# Substitutions in a nanobody directed at the molybdopterin synthase sulfur carrier subunit

The starting design is a 118-residue nanobody, posed with its CDR2 and neighbouring framework against the bacterial molybdopterin synthase sulfur carrier subunit. All structures and binding effects described here are computed rather than measured.

Target sequence: MKIFLKYFSIYRDRFQKEEATRDYPSASSIKEIFLSHFQEGEDVEKFLKYTRFAVNAEFVPIETILNEGDELVFIPPVSGG

Starting nanobody: QVQLQESGGGLVQAGGSLRLSCAASAANFSDYFMGWYRQAPGKERAAAAAAASPDIAIAADSVKGRFTISRDNAKNTVYLQMNSLKPEDTAVYYCAALYVYDPDATYWGQGTQVTVSS

Predicted structure:
């Protein structure tokens, strides 16, 4: 399953790019895709707690199941303006 | 409670441009993700663009490169700049606000009609 990713703010800085295209298993959730971006053993608790998500320009819960060709955006918290 | 009022819709020729505005009555506008949705005749309402903050703007593939969402938190307003309009863009355009601390709390405007003639 091909997913288009867009990175903003802290995620753009962390991954050193604004966008990526990656393959995931069919019926992958946003949570699974998000967690695949971190190293094993990395403390992801704050990222999971404060990040919000959009799919095809629609804000959606982290449990949302993606489809082929979906565009996923990781949205960091709005604090800091 | 948030109230949203869209404006700027109308009739425009293909290839033309329109700018939609959505004024929000919200105590803490920056706590809301803002979006534009559209519903064409006989179709379900679909997301067109979203602005999570002044610096985070997202457009759906069908309008990418032609539509630009922006928001002005000081004016409690979100905009949709629509360029290179096509007859397929004919729809009622709805402004939406999603409260960041309760994703089930979504507010909708009444909609503004955009008609693109060939």
């Amino acid at each position: 399953m091909k997913i288009f990713l867009k990175y903003f703010s802290i995620y753009r800085d962390r991954f050193q790019k604004e966008e990526a295209t990656r393959d995931y298993p069919s019926a992958s959730s946003i949570k699974e895709i998000f967690l695949s971006h971190f190293q094993e053993g990395e403390d992801v608790e704050k990222f999971l707690k404060y990040t919000r998500f959009a799919v095809n320009a629609e804000f959606v819960p982290i449990e949302t199941i993606l489809n082929e060709g979906d565009e996923l955006v990781f949205i960091p918290p709005v604090s800091g303006g | 409670q948030v109230q949203l009022q869209e404006s700027g819709g109308g009739l425009v020729q293909a290839g033309g441009s329109l700018r939609l505005s959505c004024a929000a009555s919200a105590a803490n506008f920056s706590d809301y993700f803002m979006g534009w949705y559209r519903q064409a005749p006989g179709k379900e309402r679909a997301a067109a663009a979203a602005a999570a903050s002044p610096d985070i703007a997202i457009a759906a593939d069908s309008v990418k490169g032609r539509f630009t969402i922006s928001r002005d938190n000081a004016k409690n307003t979100v905009y949709l700049q629509m360029n290179s309009l096509k007859p397929e863009d004919t729809a009622v355009y709805y402004c939406a606000a999603l409260y960041v601390y309760d994703p089930d709390a979504t507010y909708w405007g009444q909609g503004t009609q955009v008609t693109v003639s060939s």

Numbering runs sequentially along each chain and follows no antibody scheme. Binder F33, A50, A52 and L98 gather around target F59, while binder I56 and I58 cover a largely hydrophobic patch that includes target F8, V73 and P76. In the framework, Y37 and A47 rest against target E58, and K64 forms a salt bridge with target E71, close to the like charge of binder D61.

Each mutant is compared with the parent sequence, the best design up to that point. Substitutions are always in the binder.

## F33V and A57Y

In CDR1, F33 lies against target R52, F59 and I75; in CDR2, binder A57 grazes target F8. Introduced together, F33V and A57Y give a predicted affinity that is severely compromised. No reliable pose emerges, so the lost ring and the added bulk both remain possible causes.

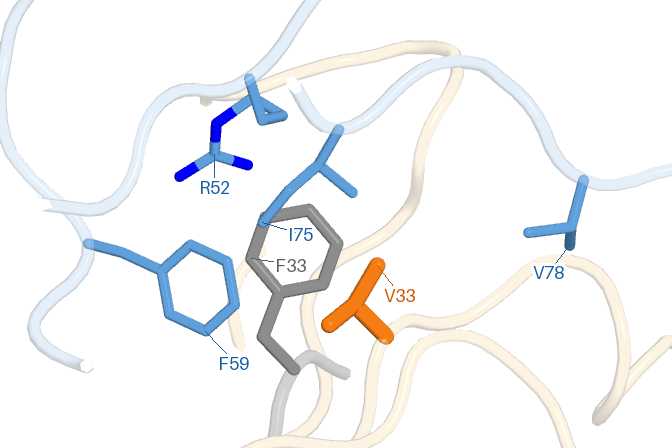
F33V near target R52, F59, I75 and V78, with the old side chain gray, the new one orange and target residues blue. Here and below, any dashes link polar atoms that lie close in one sampled model; the text goes by what most predictions agree on, which may be fewer bonds.

## A57N, I58W and V100M

Binder A57 brushes target F8, I58 contacts target A57 and V73, and V100 in CDR3 just reaches target R52. Predicted binding after the three substitutions is greatly reduced. The model cannot place the binder with confidence. Crowding by tryptophan is plausible, but this mutant does not isolate it.

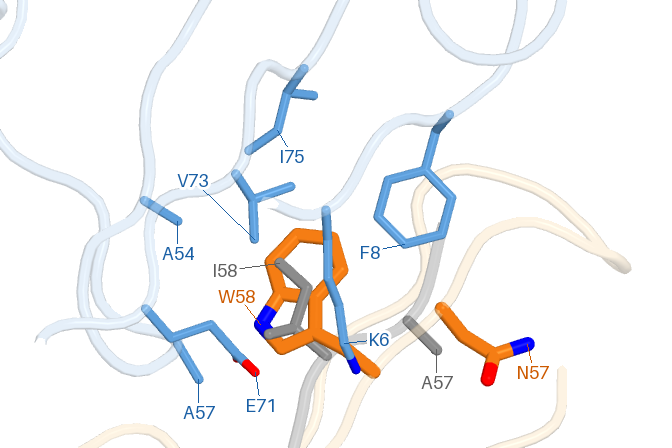
I58W and A57N near target F8, A57, V73 and I75.

## S53D

S53 in CDR2 has no lasting contact with the target. Variant S53D is predicted to preserve affinity. The aspartate settles against target V78, a nonpolar partner that probably offers a carboxylate little, and the substitution is not retained.

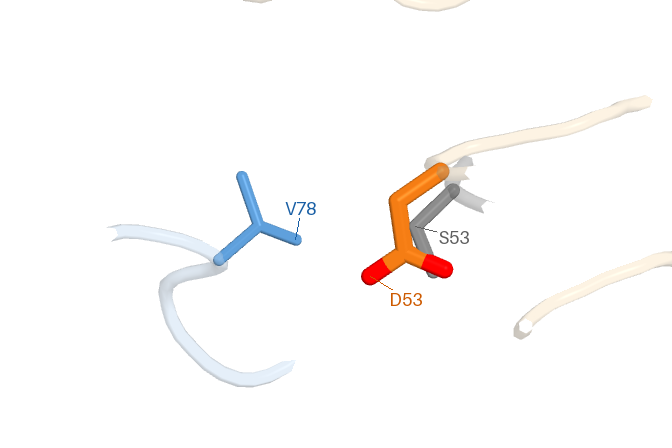
S53D beside target V78.

## T106R

T106 in CDR3 makes no steady target contact. With T106R, the modelled complex seems more tightly bound. The arginine donates a hydrogen bond to the backbone of target F59, apparently spanning a gap that threonine cannot, and its charge should suit the adjacent target E58. This mutant becomes the parent sequence.

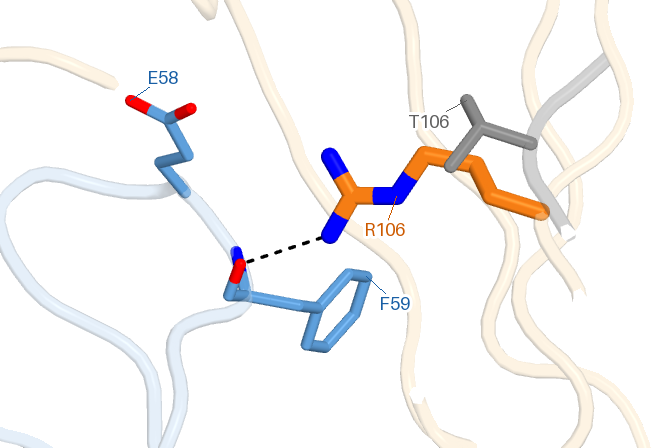
T106R near target E58 and F59.

## S30G and A59K

S30 in CDR1 skims target V78, G80 and G81, and binder A59 in CDR2 lightly touches target A57. Together, S30G and A59K give a computed affinity that is compromised. The glycine keeps only a faint touch on V78, and the lysine approaches target E71 without forming a salt bridge. Binder V100 gains contact with V78, but R106 loses its backbone hydrogen bond, which may explain the decline.

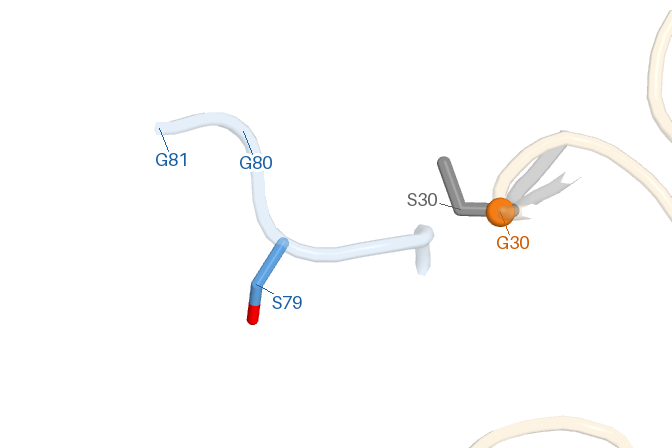
S30G near target S79, G80 and G81.

## S30G

Here only S30, with its light contacts to the target's C-terminal tail, is replaced. Predicted binding after S30G is essentially unchanged. The glycine still grazes target V78, and binder Y37 gains a hydrogen bond to target E58. The previous loss therefore probably stems from A59K, alone or in combination. The parent sequence stands.

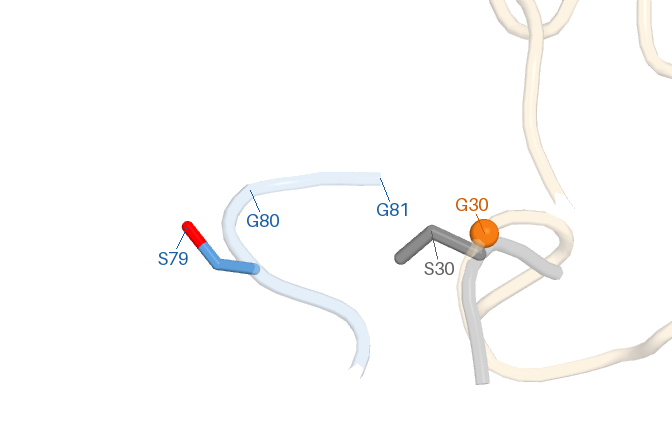
S30G alongside target S79, G80 and G81.

## D55E, I56M and A59G

Within CDR2, D55 brushes target F8, I56 rests on target F8 and P76, and A59 grazes target A57. The triple variant is predicted to lower affinity. The glutamate makes no steady contact, and the glycine lightly touches target A57 and E71. The methionine adds target I75 to its contacts, while binder A52 loses that residue. Greater flexibility may loosen the loop's fit, though no single substitution can be blamed.

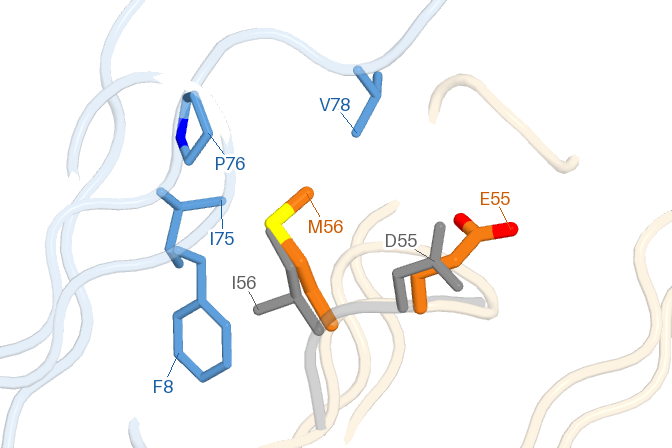
I56M and D55E near target F8, I75, P76 and V78.

## I58L and P103Y

I58 sits on target A57 and V73, whereas P103 in CDR3 has no stable partner. With I58L and P103Y, the modelled complex seems more tightly bound. The leucine keeps both contacts and adds target F8, and the tyrosine lies against target R52, V60 and P61, although binder A47 loses a contact with target A57. Both new side chains plausibly bury more surface, so neither takes sole credit. The pair joins the parent sequence.

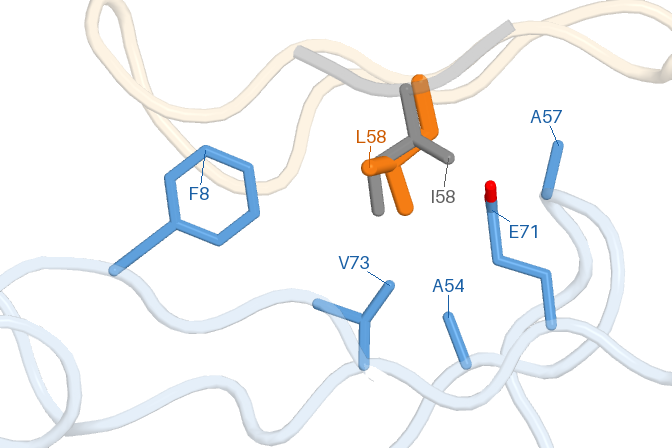
I58L among target F8, A54, A57, E71 and V73.

## S53D, L98T and D104P

L98 in CDR3 presses on target F59, while S53 and D104 make no steady contact. Introduced into the binder, the three substitutions give a predicted affinity that is improved. D53 has no lasting partner and T98 only grazes F59, but P104 now rests on target P61. Binder Y103 trades P61 for F59 and hydrogen-bonds to the backbone of target F53, and Y37 bonds to target E58.

Since S53D was neutral earlier, the CDR3 pair is the likelier source: proline may stiffen the loop while the smaller threonine makes room for Y103. All three are carried forward.

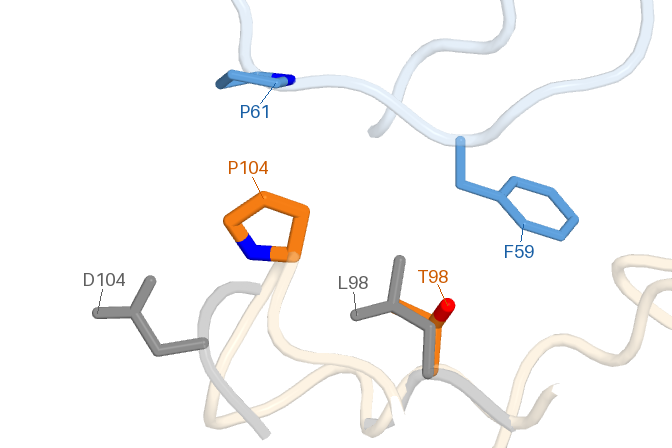
D104P and L98T near target F59 and P61, with the old binder laid onto the new pose.

## I56T

In this parent sequence, I56 leans on target F8. Predicted binding after I56T is sharply reduced. The threonine still contacts F8, so the contacts alone do not explain the loss. A smaller side chain bearing a hydroxyl probably makes a poorer partner for the aromatic ring.

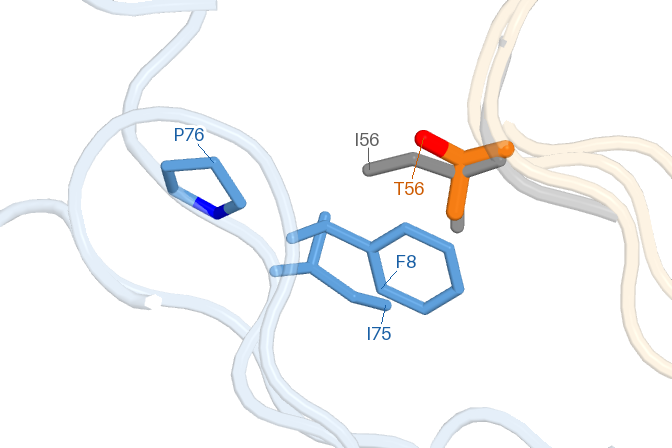
I56T near target F8, I75 and P76.

## F33L, D55S and V100I

F33 covers target R52, F59 and I75, D55 grazes target F8, and V100 hydrogen-bonds through its backbone to target R52. The triple variant is predicted to preserve affinity. The leucine gives up I75 but holds R52 and F59, and the other two positions keep their contacts. An aromatic ring at position 33 thus appears dispensable in this setting. The parent sequence is kept.

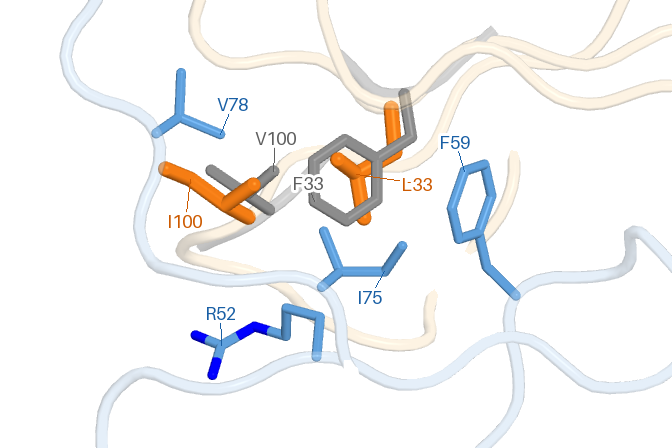
F33L and V100I near target R52, F59, I75 and V78.

## V100I

V100 engages target R52 through its main chain. With V100I alone, the modelled complex seems just as tightly bound. The hydrogen bond persists, presumably because it does not depend on an extra side-chain carbon, and valine stays.

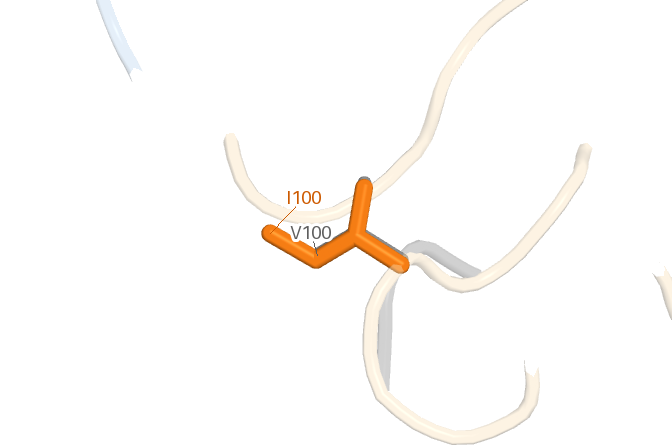
V100I, with no target residue close enough to be drawn.

## F33L, M34P and A105V

F33 contacts target R52, F59 and I75, its neighbour M34 skims target F59, and A105 has no steady partner. Together, the substitutions give a computed affinity that is compromised. L33 retains only F59, P34 still skims it, and V105 finds no partner, although binder T98 sits more firmly on F59. Because F33L was tolerated before, proline may be distorting the backbone next to it, but A105V cannot be excluded.

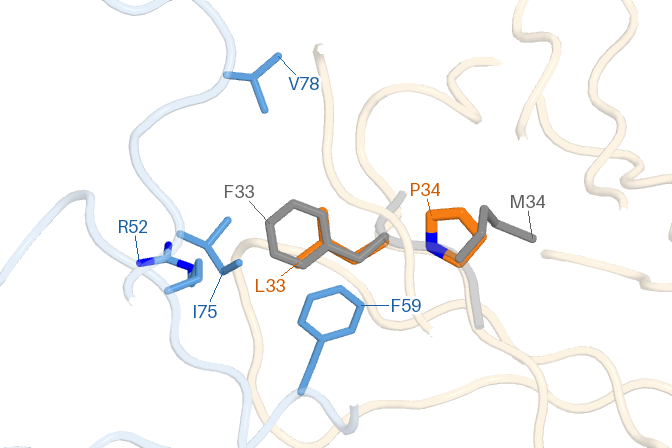
F33L and M34P near target R52, F59, I75 and V78.

## D55S and V100I

D55 lies at the edge of target F8, and the backbone of V100 bonds to target R52. Predicted binding after D55S and V100I is about the same. Both contacts survive, suggesting that the charge at position 55 contributes little. Neither substitution is adopted.

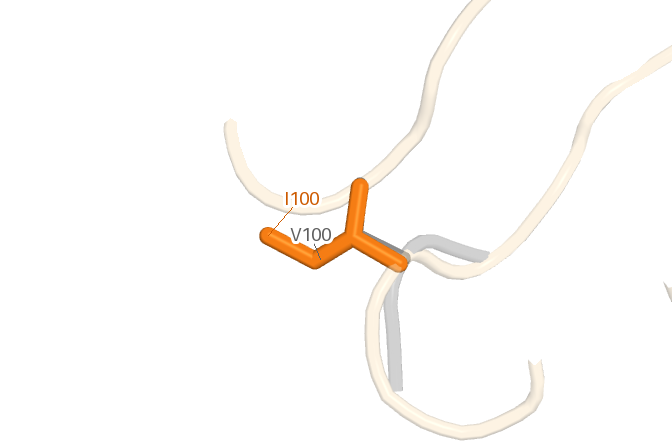
V100I, shown without target residues because none lies near enough.

## F33L, I56L and P104Y

F33 rests on target R52, F59 and I75, I56 on target F8, and P104 on target P61. The triple variant is predicted to lower affinity greatly. L33 keeps R52 and F59, and L56 touches F8 and I75, but Y104 makes no steady contact. Binder Y103 takes over P61 while losing a hydrogen bond to the backbone of target V60. Binder Y37 also loses its bond to target E58, and A52 its contact with F59.

These scattered losses suggest a shifted fit, perhaps from removing the proline, reshaping position 56, or both.

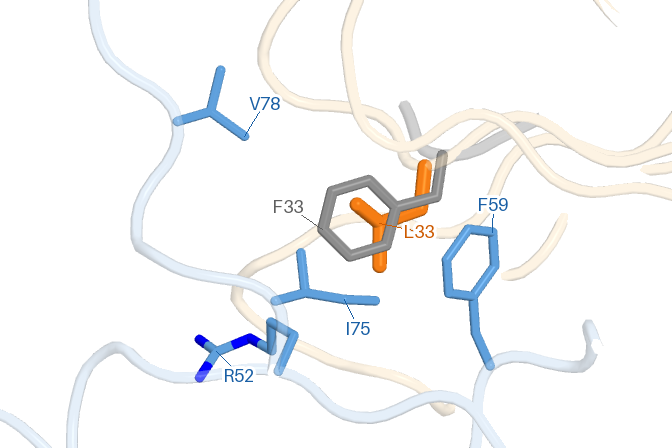
F33L near target R52, F59, I75 and V78.

## L58W

L58 nestles among target F8, A57 and V73. With L58W, the modelled complex seems far more loosely bound. No dependable pose is found, as with the earlier mutant containing tryptophan here. The site accepts isoleucine and leucine but is probably too small for an indole.

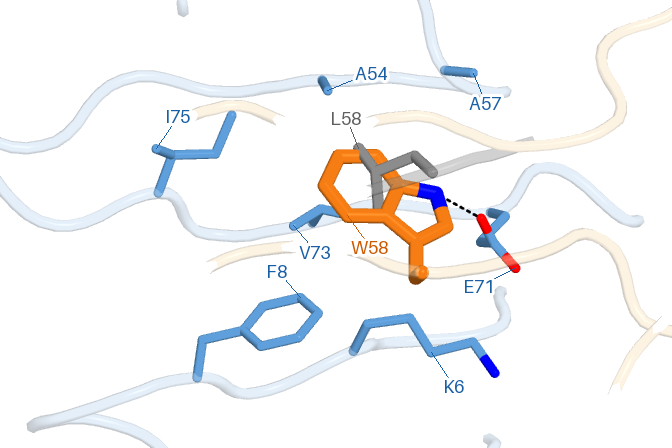
L58W among target K6, F8, A54, A57, E71, V73 and I75.

## M34T, I56L and Y103L

M34 grazes target F59 and I56 contacts target F8. Y103 lies against target R52, F59 and V60 and hydrogen-bonds to the backbones of target F53 and V60. Together, the substitutions give a predicted affinity that is severely compromised. No credible pose remains. Losing the well-connected tyrosine is a plausible cause, but the other substitutions may contribute, and I56L has already appeared in one much poorer mutant.

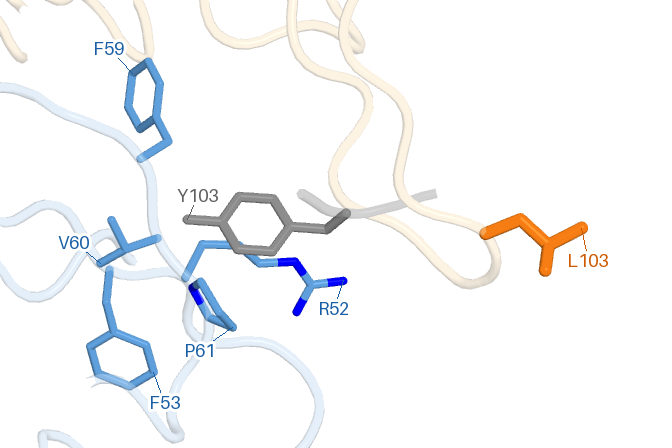
Y103L near target R52, F53, F59, V60 and P61, with the variant laid onto the earlier design's pose.

## The best design

The best design carries S53D, I58L, L98T, P103Y, D104P and T106R. It is predicted to bind far better than the starting nanobody, with moderate confidence in the modelled interface.

Best sequence: QVQLQESGGGLVQAGGSLRLSCAASAANFSDYFMGWYRQAPGKERAAAAAAADPDIALAADSVKGRFTISRDNAKNTVYLQMNSLKPEDTAVYYCAATYVYDYPARYWGQGTQVTVSS

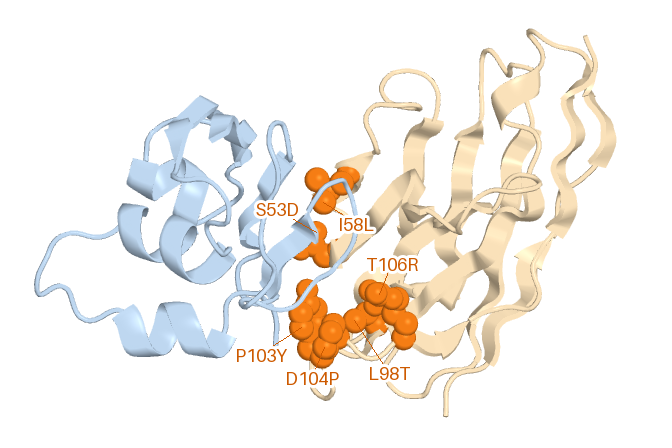
The whole final complex, with the target pale blue, the binder pale orange and side chains that differ from the start as orange spheres.

## What this target wants from a binder

The predictions favor hydrophobic side chains of carefully matched size over target F8, A57 and V73: isoleucine at binder position 56, and leucine or isoleucine at 58. Around target F59, the preferred design has phenylalanine at 33, where leucine can be tolerated, and alanines at 50 and 52.

They also favor a CDR3 that follows the target's E58 to P61 loop. Tyrosine at 103 combines packing with hydrogen bonds to the target backbone, proline at 104 meets P61, and arginine at 106 bonds to the F59 backbone and, in the final model, forms a salt bridge with E58. Binder Y37 and K64 supply polar partners for target E58 and E71. Conservative changes at 30, 53, 55 and 100 make little predicted difference.

The clearest substitutions to avoid are tryptophan at 58 and threonine at 56, each strongly disfavored on its own. Valine at 33, other replacements at 56, and changes to binder M34, A57, A59, A105, Y103 or P104 also warrant caution, although that evidence comes only from combined substitutions.